Student: The target is holo-[acyl-carrier-protein] synthase from Gammaproteobacteria: MIGIGTDIVEIERVEAVWRRHQERFERRILTPDEVRICRARTQPWRYLAKRFAAKEAIAKSMGTGIGIALSWQDIELRAAPSGAPVVHLSPRGSALARKKGGSRVLLSLSDERAYAVAFAVLLA

The starting antibody Fv, numbered sequentially along each chain, is: VH: QVQLVQSGAEVKKPGASVKVSCKAFGYLFFLYRMHWVRQAPGQGLEWVGWINPLLGTTRYAQKFQGRVTMTRDTSISTAYMELSRLRSDDTAVYYCARFPWDTLDARASWGQGTMVTVSS VL: DIQMTQSPSSVSASVGDRVTIACQASQYIDDVLNWYQQRPGKAPQLLIYKADTLGSGVPSRFSGSGSGTDFTLTINSLQPEDFATYYCQQETYEGVTFGGGTKLEIK

A model of the two together, with the target as the first chain:
Amino acid sequence: MIGIGTDIVEIERVEAVWRRHQERFERRILTPDEVRICRARTQPWRYLAKRFAAKEAIAKSMGTGIGIALSWQDIELRAAPSGAPVVHLSPRGSALARKKGGSRVLLSLSDERAYAVAFAVLLA
Amino acid sequence: QVQLVQSGAEVKKPGASVKVSCKAFGYLFFLYRMHWVRQAPGQGLEWVGWINPLLGTTRYAQKFQGRVTMTRDTSISTAYMELSRLRSDDTAVYYCARFPWDTLDARASWGQGTMVTVSS
Amino acid sequence: DIQMTQSPSSVSASVGDRVTIACQASQYIDDVLNWYQQRPGKAPQLLIYKADTLGSGVPSRFSGSGSGTDFTLTINSLQPEDFATYYCQQETYEGVTFGGGTKLEIK
């Protein structure tokens, strides 16, 4: 009972949107803790691009996509000591995963100058 | 306050293409999928597809795969649906719609509809 | 591919009556189901989202219930303006499906 999701985003597109909306964009996509991290970065839009791609991929792995069942705020990315991304789901995000027979989500992120890509797997 | 305003009615001949626009007001257009739904006269609602405005990714109903293209321009908060190789049974009102998203933004809105008539 | 079966296809009722409309999904959809009202000549409008939550500005005489595959829209104390067609709708990442509609006629 496992889902998979992938997404890719063009970083320049995220930058363009971020420059027009900044705080509104950040606060909609990122949790409060993620906003603090984002604002400490030299290029906040790159951090935001990776989080956007990641959260879309995670929601896709859960079969719903971002929507009424699972929002961006239900997903927080944290860092393991290794630097690897660790997915934290809100109570309702965790409940959704359990209803689908899953226990946790694994995530891999990568980026290049132009693109950010995310892969997510919902494990049993 | 969420409002979707569509382009005007179109009359087309079989084999032509039509492009309908949908301008969004009152929310962050790029964050929410935009859906297109059509309704033939006297018939029910039929989903055509959606576009994710930030990513540009799309999903089309199988019936329309190969004939529909959805695009957007985030700088003017506008979504577009183009349907090609029109036939008489494509005659319908075409709606753009934003569905409820989550508990933080459960607002929904439908455009006023665009009548597309395909006749010889 | 998830099919939504709506019943009845039409119903006649009097002002003040209680009307119940059913919607059944071909697969488990949890509570990810919306209800729309469409008055003649108008675009659909949201009534209920997430199976049981009223949309903004929707009168409390409307209610929704259900989860999994079986869902119900109930209209208590029917009013003249409730003459319309009602659609259920599911959404997944892969696609959206509407029920066939229920036309409500006021006697």

Tutor: Every structure and binding outcome here is a computed prediction, not a measurement.

Student: What happens with H:Asn52 to Tyr in the heavy chain and L:Tyr93 to Gln in the light?

Tutor: This variant is expected to reduce affinity greatly. Originally, H:Asn52 grazes target Glu56, while L:Tyr93 lies against target Lys60 and hydrogen-bonds to it. The mutated antibody cannot be placed reliably, so its contacts are unknown. The start remains our working design.

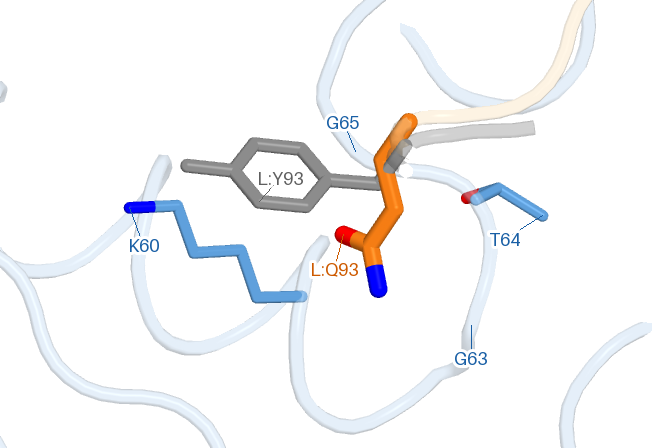
L:Tyr93 to Gln near target Lys60 and Thr64, with the old side chain gray, the new orange and target residues blue. Here and below, any dashes link polar atoms that lie close in one sampled model; a bond that most other predictions lack is treated as absent in the text.

Student: How about H:Leu28 to Asn with H:Tyr32 to Phe?

Tutor: It underperforms badly in silico, leaving no dependable pose. H:Leu28 rests on target His21 and Arg24, and H:Tyr32 hydrogen-bonds to target Arg28. Asparagine offers less nonpolar surface and phenylalanine lacks the hydroxyl, so either could be responsible.

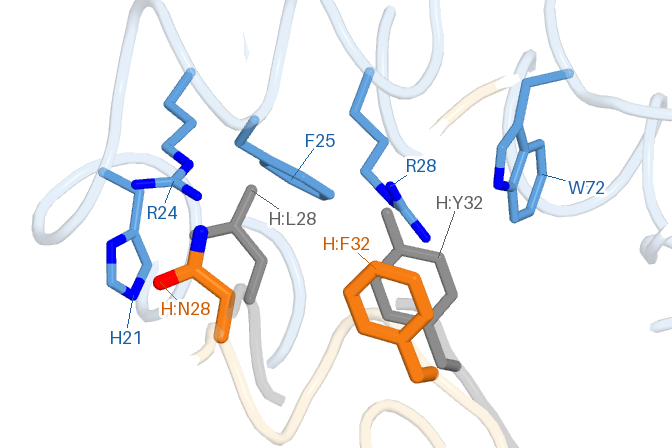
H:Leu28 to Asn and H:Tyr32 to Phe, beside target His21, Arg24 and Arg28.

Student: And H:Phe30 to Leu with H:Tyr32 to Leu?

Tutor: Expected affinity falls sharply, and the binding position is uncertain. H:Phe30 normally covers target Val17, His21 and Phe25. Leucine may fill that space less well, and at H:32 it cannot reproduce the hydroxyl's bond.

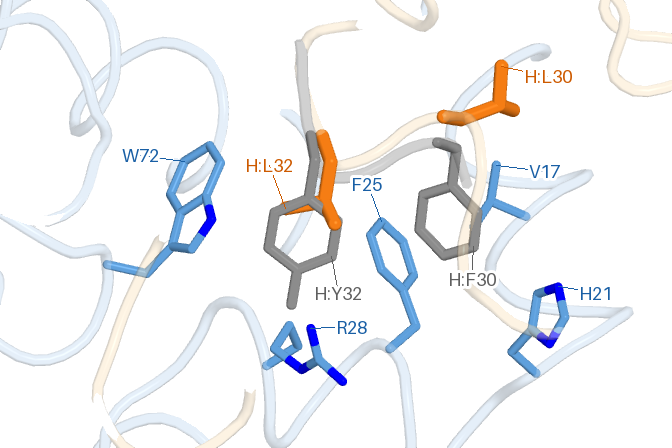
H:Phe30 to Leu and H:Tyr32 to Leu, with target Val17, Phe25 and Arg28.

Student: What about H:Tyr32 to Asp plus H:Asp102 to Trp?

Tutor: The pair heavily underperforms in silico, without a trustworthy complex. H:Asp102 forms a salt bridge with target Arg28 and touches target Ser71. Tryptophan removes that charge, and a new acid at H:32 apparently cannot compensate.

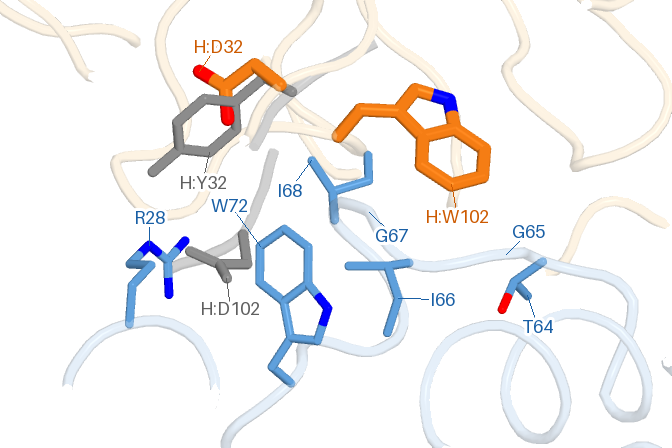
H:Tyr32 to Asp and H:Asp102 to Trp, overlaid on the earlier pose near target Arg28 and Trp72.

Student: Suppose we take H:Leu55 to Tyr and H:Pro100 to Val?

Tutor: That is expected to reduce affinity substantially. H:Leu55 nestles against target Val9, Phe52 and Glu56, while H:Pro100 brushes target Ile68. Crowding by the ring or a loosened loop is plausible, but no reliable structure emerges to check.

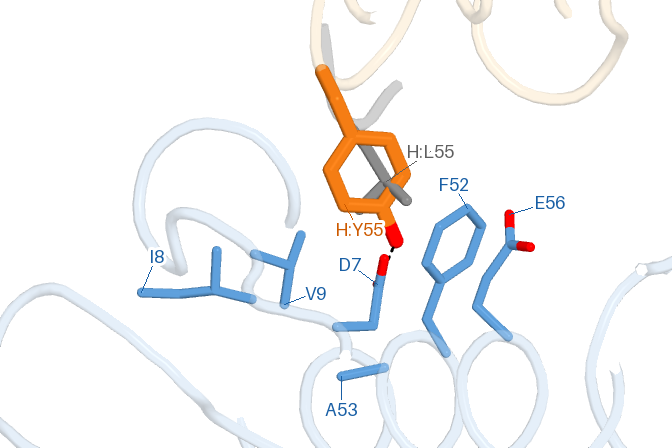
H:Leu55 to Tyr among target Val9, Phe52 and Glu56.

Student: What does L:Gly95 to Thr do alone?

Tutor: It underperforms severely in silico, with no settled placement. The glycine has no consistent target contact, so contacts don't explain this. Perhaps its loop needs a backbone shape that threonine resists.

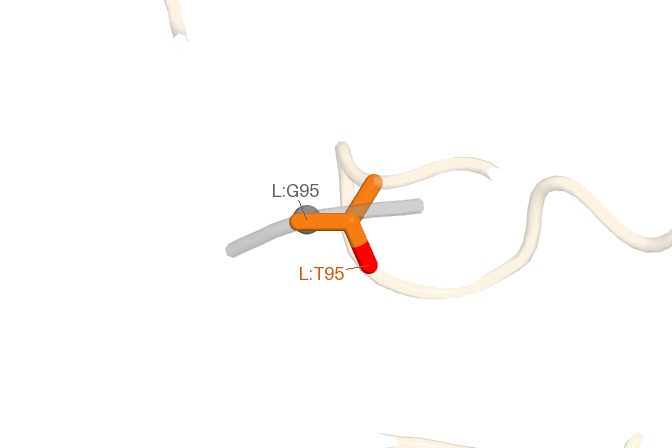
L:Gly95 to Thr, with no target residue close enough to draw.

Student: And H:Phe30 to Asn with H:Asp102 to Ile?

Tutor: A large reduction in affinity is expected. The variant gives up both the ring against target Phe25 and the charge facing target Arg28. Either loss could matter, and the new contacts cannot be read with confidence.

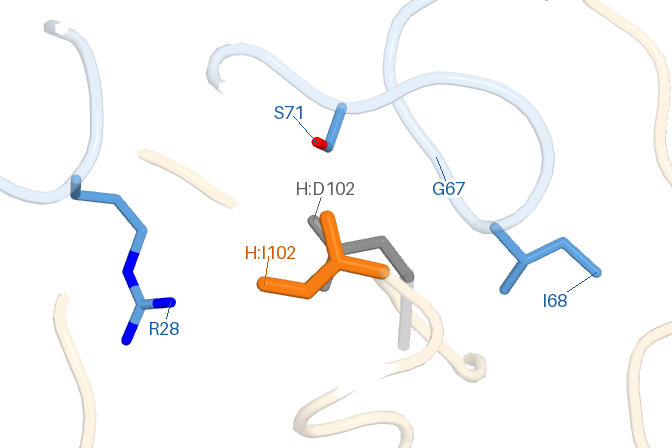
H:Asp102 to Ile near target Arg28 and Ser71.

Student: How does H:Leu54 to Phe fare?

Tutor: It underperforms in silico. Leucine sits against target Arg13, Val14 and Phe52, its backbone hydrogen-bonding to that arginine. Phenylalanine keeps all this and also reaches target Val9 and Val17. The contacts don't explain the decline, though a rigid ring may fit awkwardly.

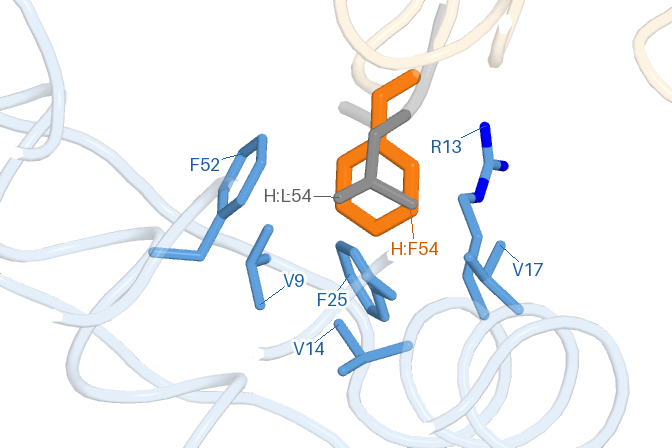
H:Leu54 to Phe amid target Val9, Arg13, Val14, Val17 and Phe52.

Student: What about H:Thr103 to Pro with L:Thr92 to Phe?

Tutor: Predicted affinity is about unchanged, so neither is kept. L:Thr92 skims target Gly63 and Thr64, whereas phenylalanine presses against target Thr64, Leu96 and Lys100. Previously uninvolved, H:103 now grazes target Ile68 and Arg92. L:Glu91 and L:Glu94 also gain contacts, but L:Tyr93 lets go of target Lys60, possibly offsetting the gains.

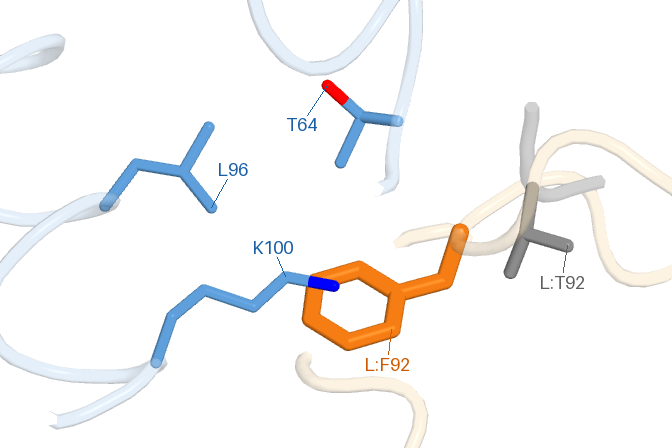
L:Thr92 to Phe near target Thr64, Leu96 and Lys100, with the old binder overlaid on the new pose.

Student: And H:Trp101 to Tyr?

Tutor: This is expected to enhance affinity, and the variant becomes the working design. Both rings lie on target Ile66 and Gly67, and the backbone hydrogen bond to target Ile68 persists. Tyrosine leaves target Trp72 but hydrogen-bonds to the backbone of target Ile66. A smaller ring with a polar tip seems to suit this loop.

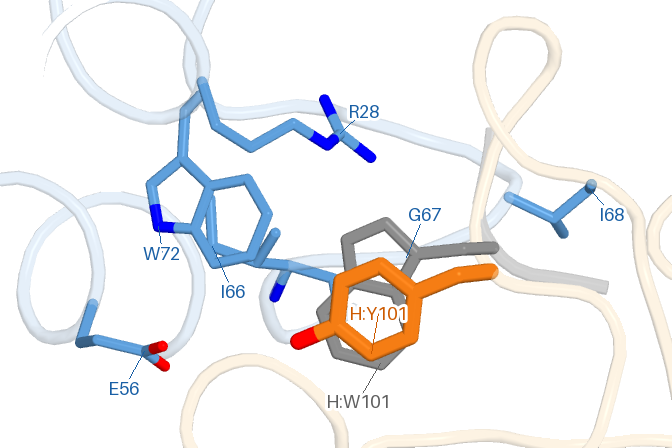
H:Trp101 to Tyr beside target Ile66, Gly67, Ile68 and Trp72.

Student: From there, what about H:Phe30 to Asp and L:Val32 to Ala?

Tutor: In silico, it underperforms by a wide margin. H:Asp30 still touches target Val17 but trades target His21 and Phe25 for a salt bridge with target Arg20. The shortened L:32 nearly loses target Ile68, and H:Leu55 slips off target Glu56. The lost packing may outweigh the new charge pair.

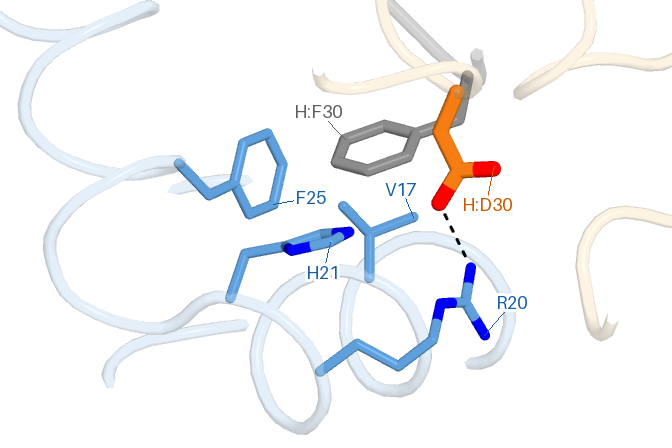
H:Phe30 to Asp with target Val17, Arg20, His21 and Phe25.

Student: And H:Phe30 to Glu with H:Leu54 to Met?

Tutor: This variant outperforms the working design in silico, and both mutations carry forward. Glutamate contacts target Val17 and Arg20 just as aspartate did, so that salt bridge alone cannot explain the difference. Methionine keeps target Arg13, Val14 and Phe52, leaves target Phe25 and adds target Val9 and Val17. Phenylalanine reached the same residues, but a flexible chain may fit them more comfortably. H:Thr74 also gains a hydrogen bond to target Arg13. Neither mutation can be credited separately.

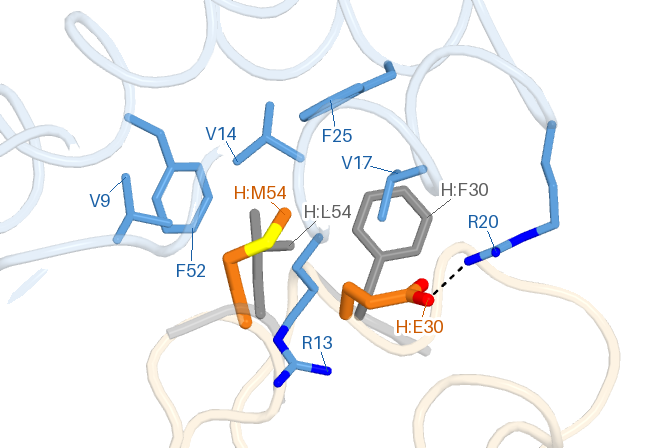
H:Phe30 to Glu and H:Leu54 to Met, near target Val9, Val17, Arg20 and Phe52.

Student: What follows from H:Leu55 to Tyr with L:Tyr93 to Ser?

Tutor: Together they are expected to reduce affinity. H:Tyr55 hydrogen-bonds to target Asp7 and stays on target Val9 and Phe52, but loses target Glu56. Serine abandons the contacts L:Tyr93 makes with target Lys60, Thr64 and Gly65. Hydrogen bonds from H:Arg33 and H:Thr74 also disappear, so the new bond probably buys too little.

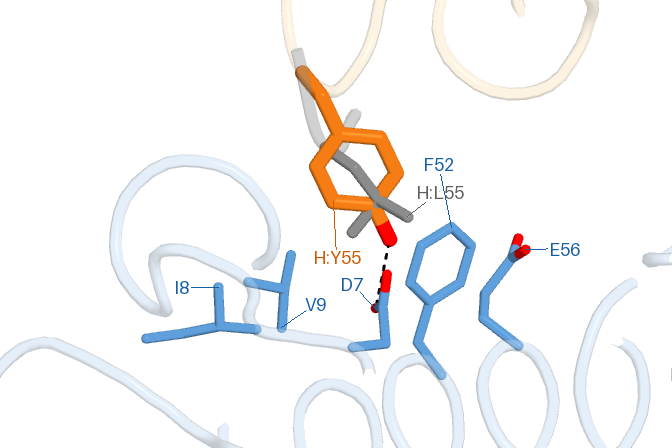
H:Leu55 to Tyr beside target Asp7, Val9, Phe52 and Glu56.

Student: How about H:Met54 to Asp?

Tutor: It underperforms drastically in silico, and no convincing pose remains. Methionine lies among target Val9, Val14, Val17 and Phe52. Burying a short, charged side chain in that greasy patch is probably costly, even with target Arg13 nearby.

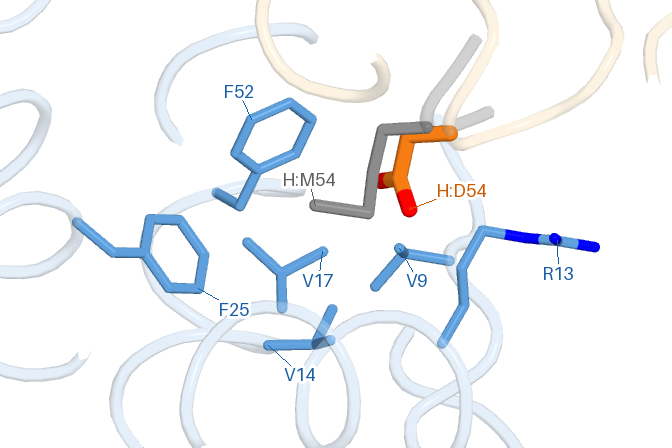
H:Met54 to Asp, overlaid on the earlier pose among target Val9, Arg13, Val14 and Phe52.

Student: And H:Leu28 to Ile with L:Thr92 to Phe?

Tutor: The combination is expected to enhance affinity, and both join the working design. Isoleucine retains target His21 and Arg24 and adds target Phe25, while L:Phe92 again covers target Thr64, Leu96 and Lys100. Among other shifts, H:Asp105 gains a salt bridge to target Arg28 and L:Tyr93 leaves target Lys60. Broader nonpolar contact may help, but the earlier variant containing L:Phe92 was neutral, so the credit is unresolved.

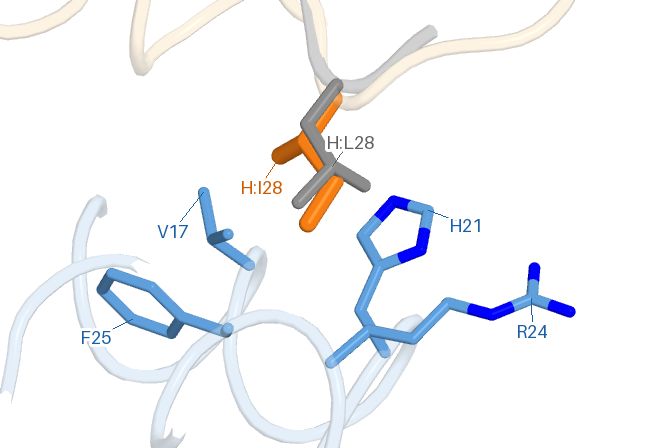
H:Leu28 to Ile near target His21, Arg24 and Phe25.

Student: What does H:Pro100 to Ala do?

Tutor: It performs about equally in silico, and proline stays. Proline now rests against target Ile68, which alanine scarcely reaches, suggesting that this particular contact contributes little.

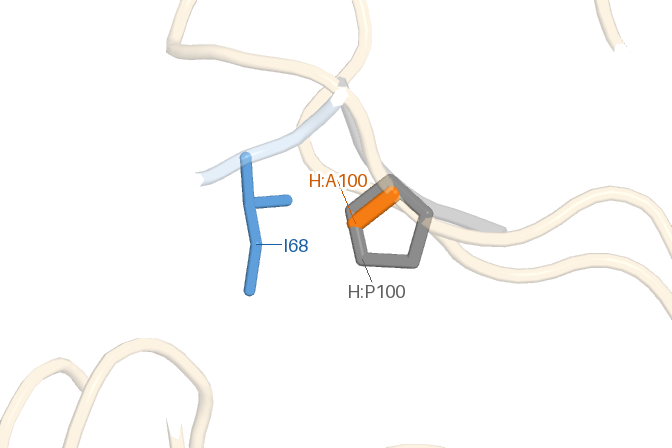
H:Pro100 to Ala beside target Ile68.

Student: And H:Asn52 to Phe with H:Leu55 to Phe?

Tutor: They are expected to reduce affinity markedly. H:52 exchanges its hydrogen bond to target Glu56 for contact with target Phe52. H:55 moves from target Asp7 and Glu56 toward target Arg13 and Val14, while H:Met54 loses target Val9. The rings may crowd the patch while depriving the target's glutamate of a polar partner.

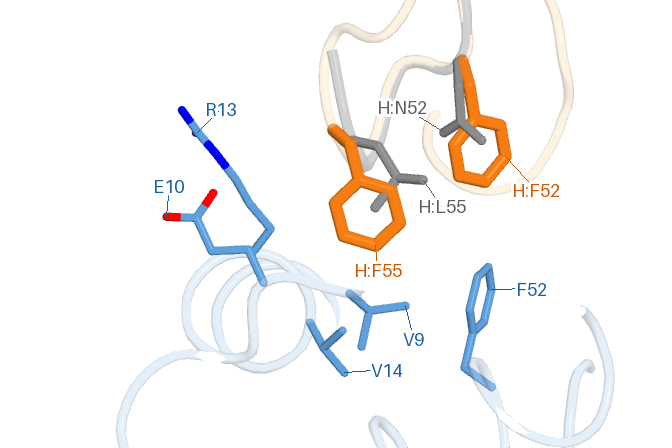
H:Asn52 to Phe and H:Leu55 to Phe near target Val9, Arg13 and Phe52, with the old binder overlaid on the new pose.

Student: Which design comes out best overall?

Tutor: The one combining H:Leu28 to Ile, H:Phe30 to Glu, H:Leu54 to Met, H:Trp101 to Tyr and L:Thr92 to Phe. It far outperforms the start in silico, with a confidently predicted interface: VH: QVQLVQSGAEVKKPGASVKVSCKAFGYIFELYRMHWVRQAPGQGLEWVGWINPMLGTTRYAQKFQGRVTMTRDTSISTAYMELSRLRSDDTAVYYCARFPYDTLDARASWGQGTMVTVSS VL: DIQMTQSPSSVSASVGDRVTIACQASQYIDDVLNWYQQRPGKAPQLLIYKADTLGSGVPSRFSGSGSGTDFTLTINSLQPEDFATYYCQQEFYEGVTFGGGTKLEIK

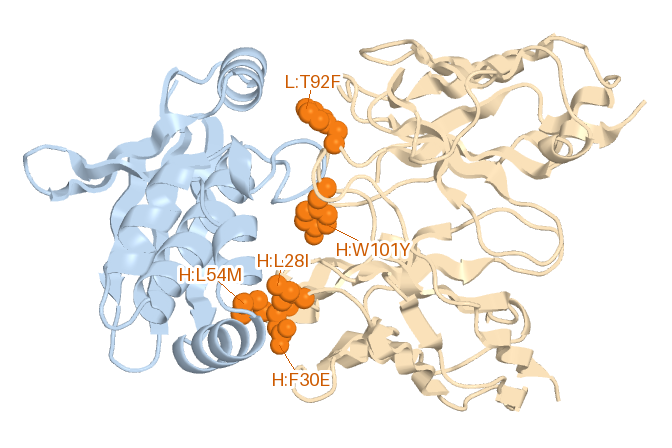
The final complex, with the target pale blue, the binder pale orange and side chains that differ from the start as orange spheres.

Student: So what does this target want from a binder?

Tutor: The predictions favor nonpolar, nonaromatic side chains on the patch around target Val9 and Phe52, supplied by H:Met54 and H:Leu55, with H:Asn52 bonding to target Glu56. H:Ile28 and H:Leu31 cover target Phe25. The target's arginines take polar partners: H:Glu30 for Arg20, and H:Tyr32, H:Asp102 and H:Asp105 for Arg28. Tyrosine is preferred over tryptophan at H:101, along the target's Ile66 loop, and L:Phe92 extends the packing to target Leu96.

They disfavor aspartate or phenylalanine at H:54 and threonine at L:95. Rings at H:52 or H:55, and replacing H:Tyr32, H:Asp102, L:Val32 or L:Tyr93, also look risky, though that evidence comes only from paired mutations.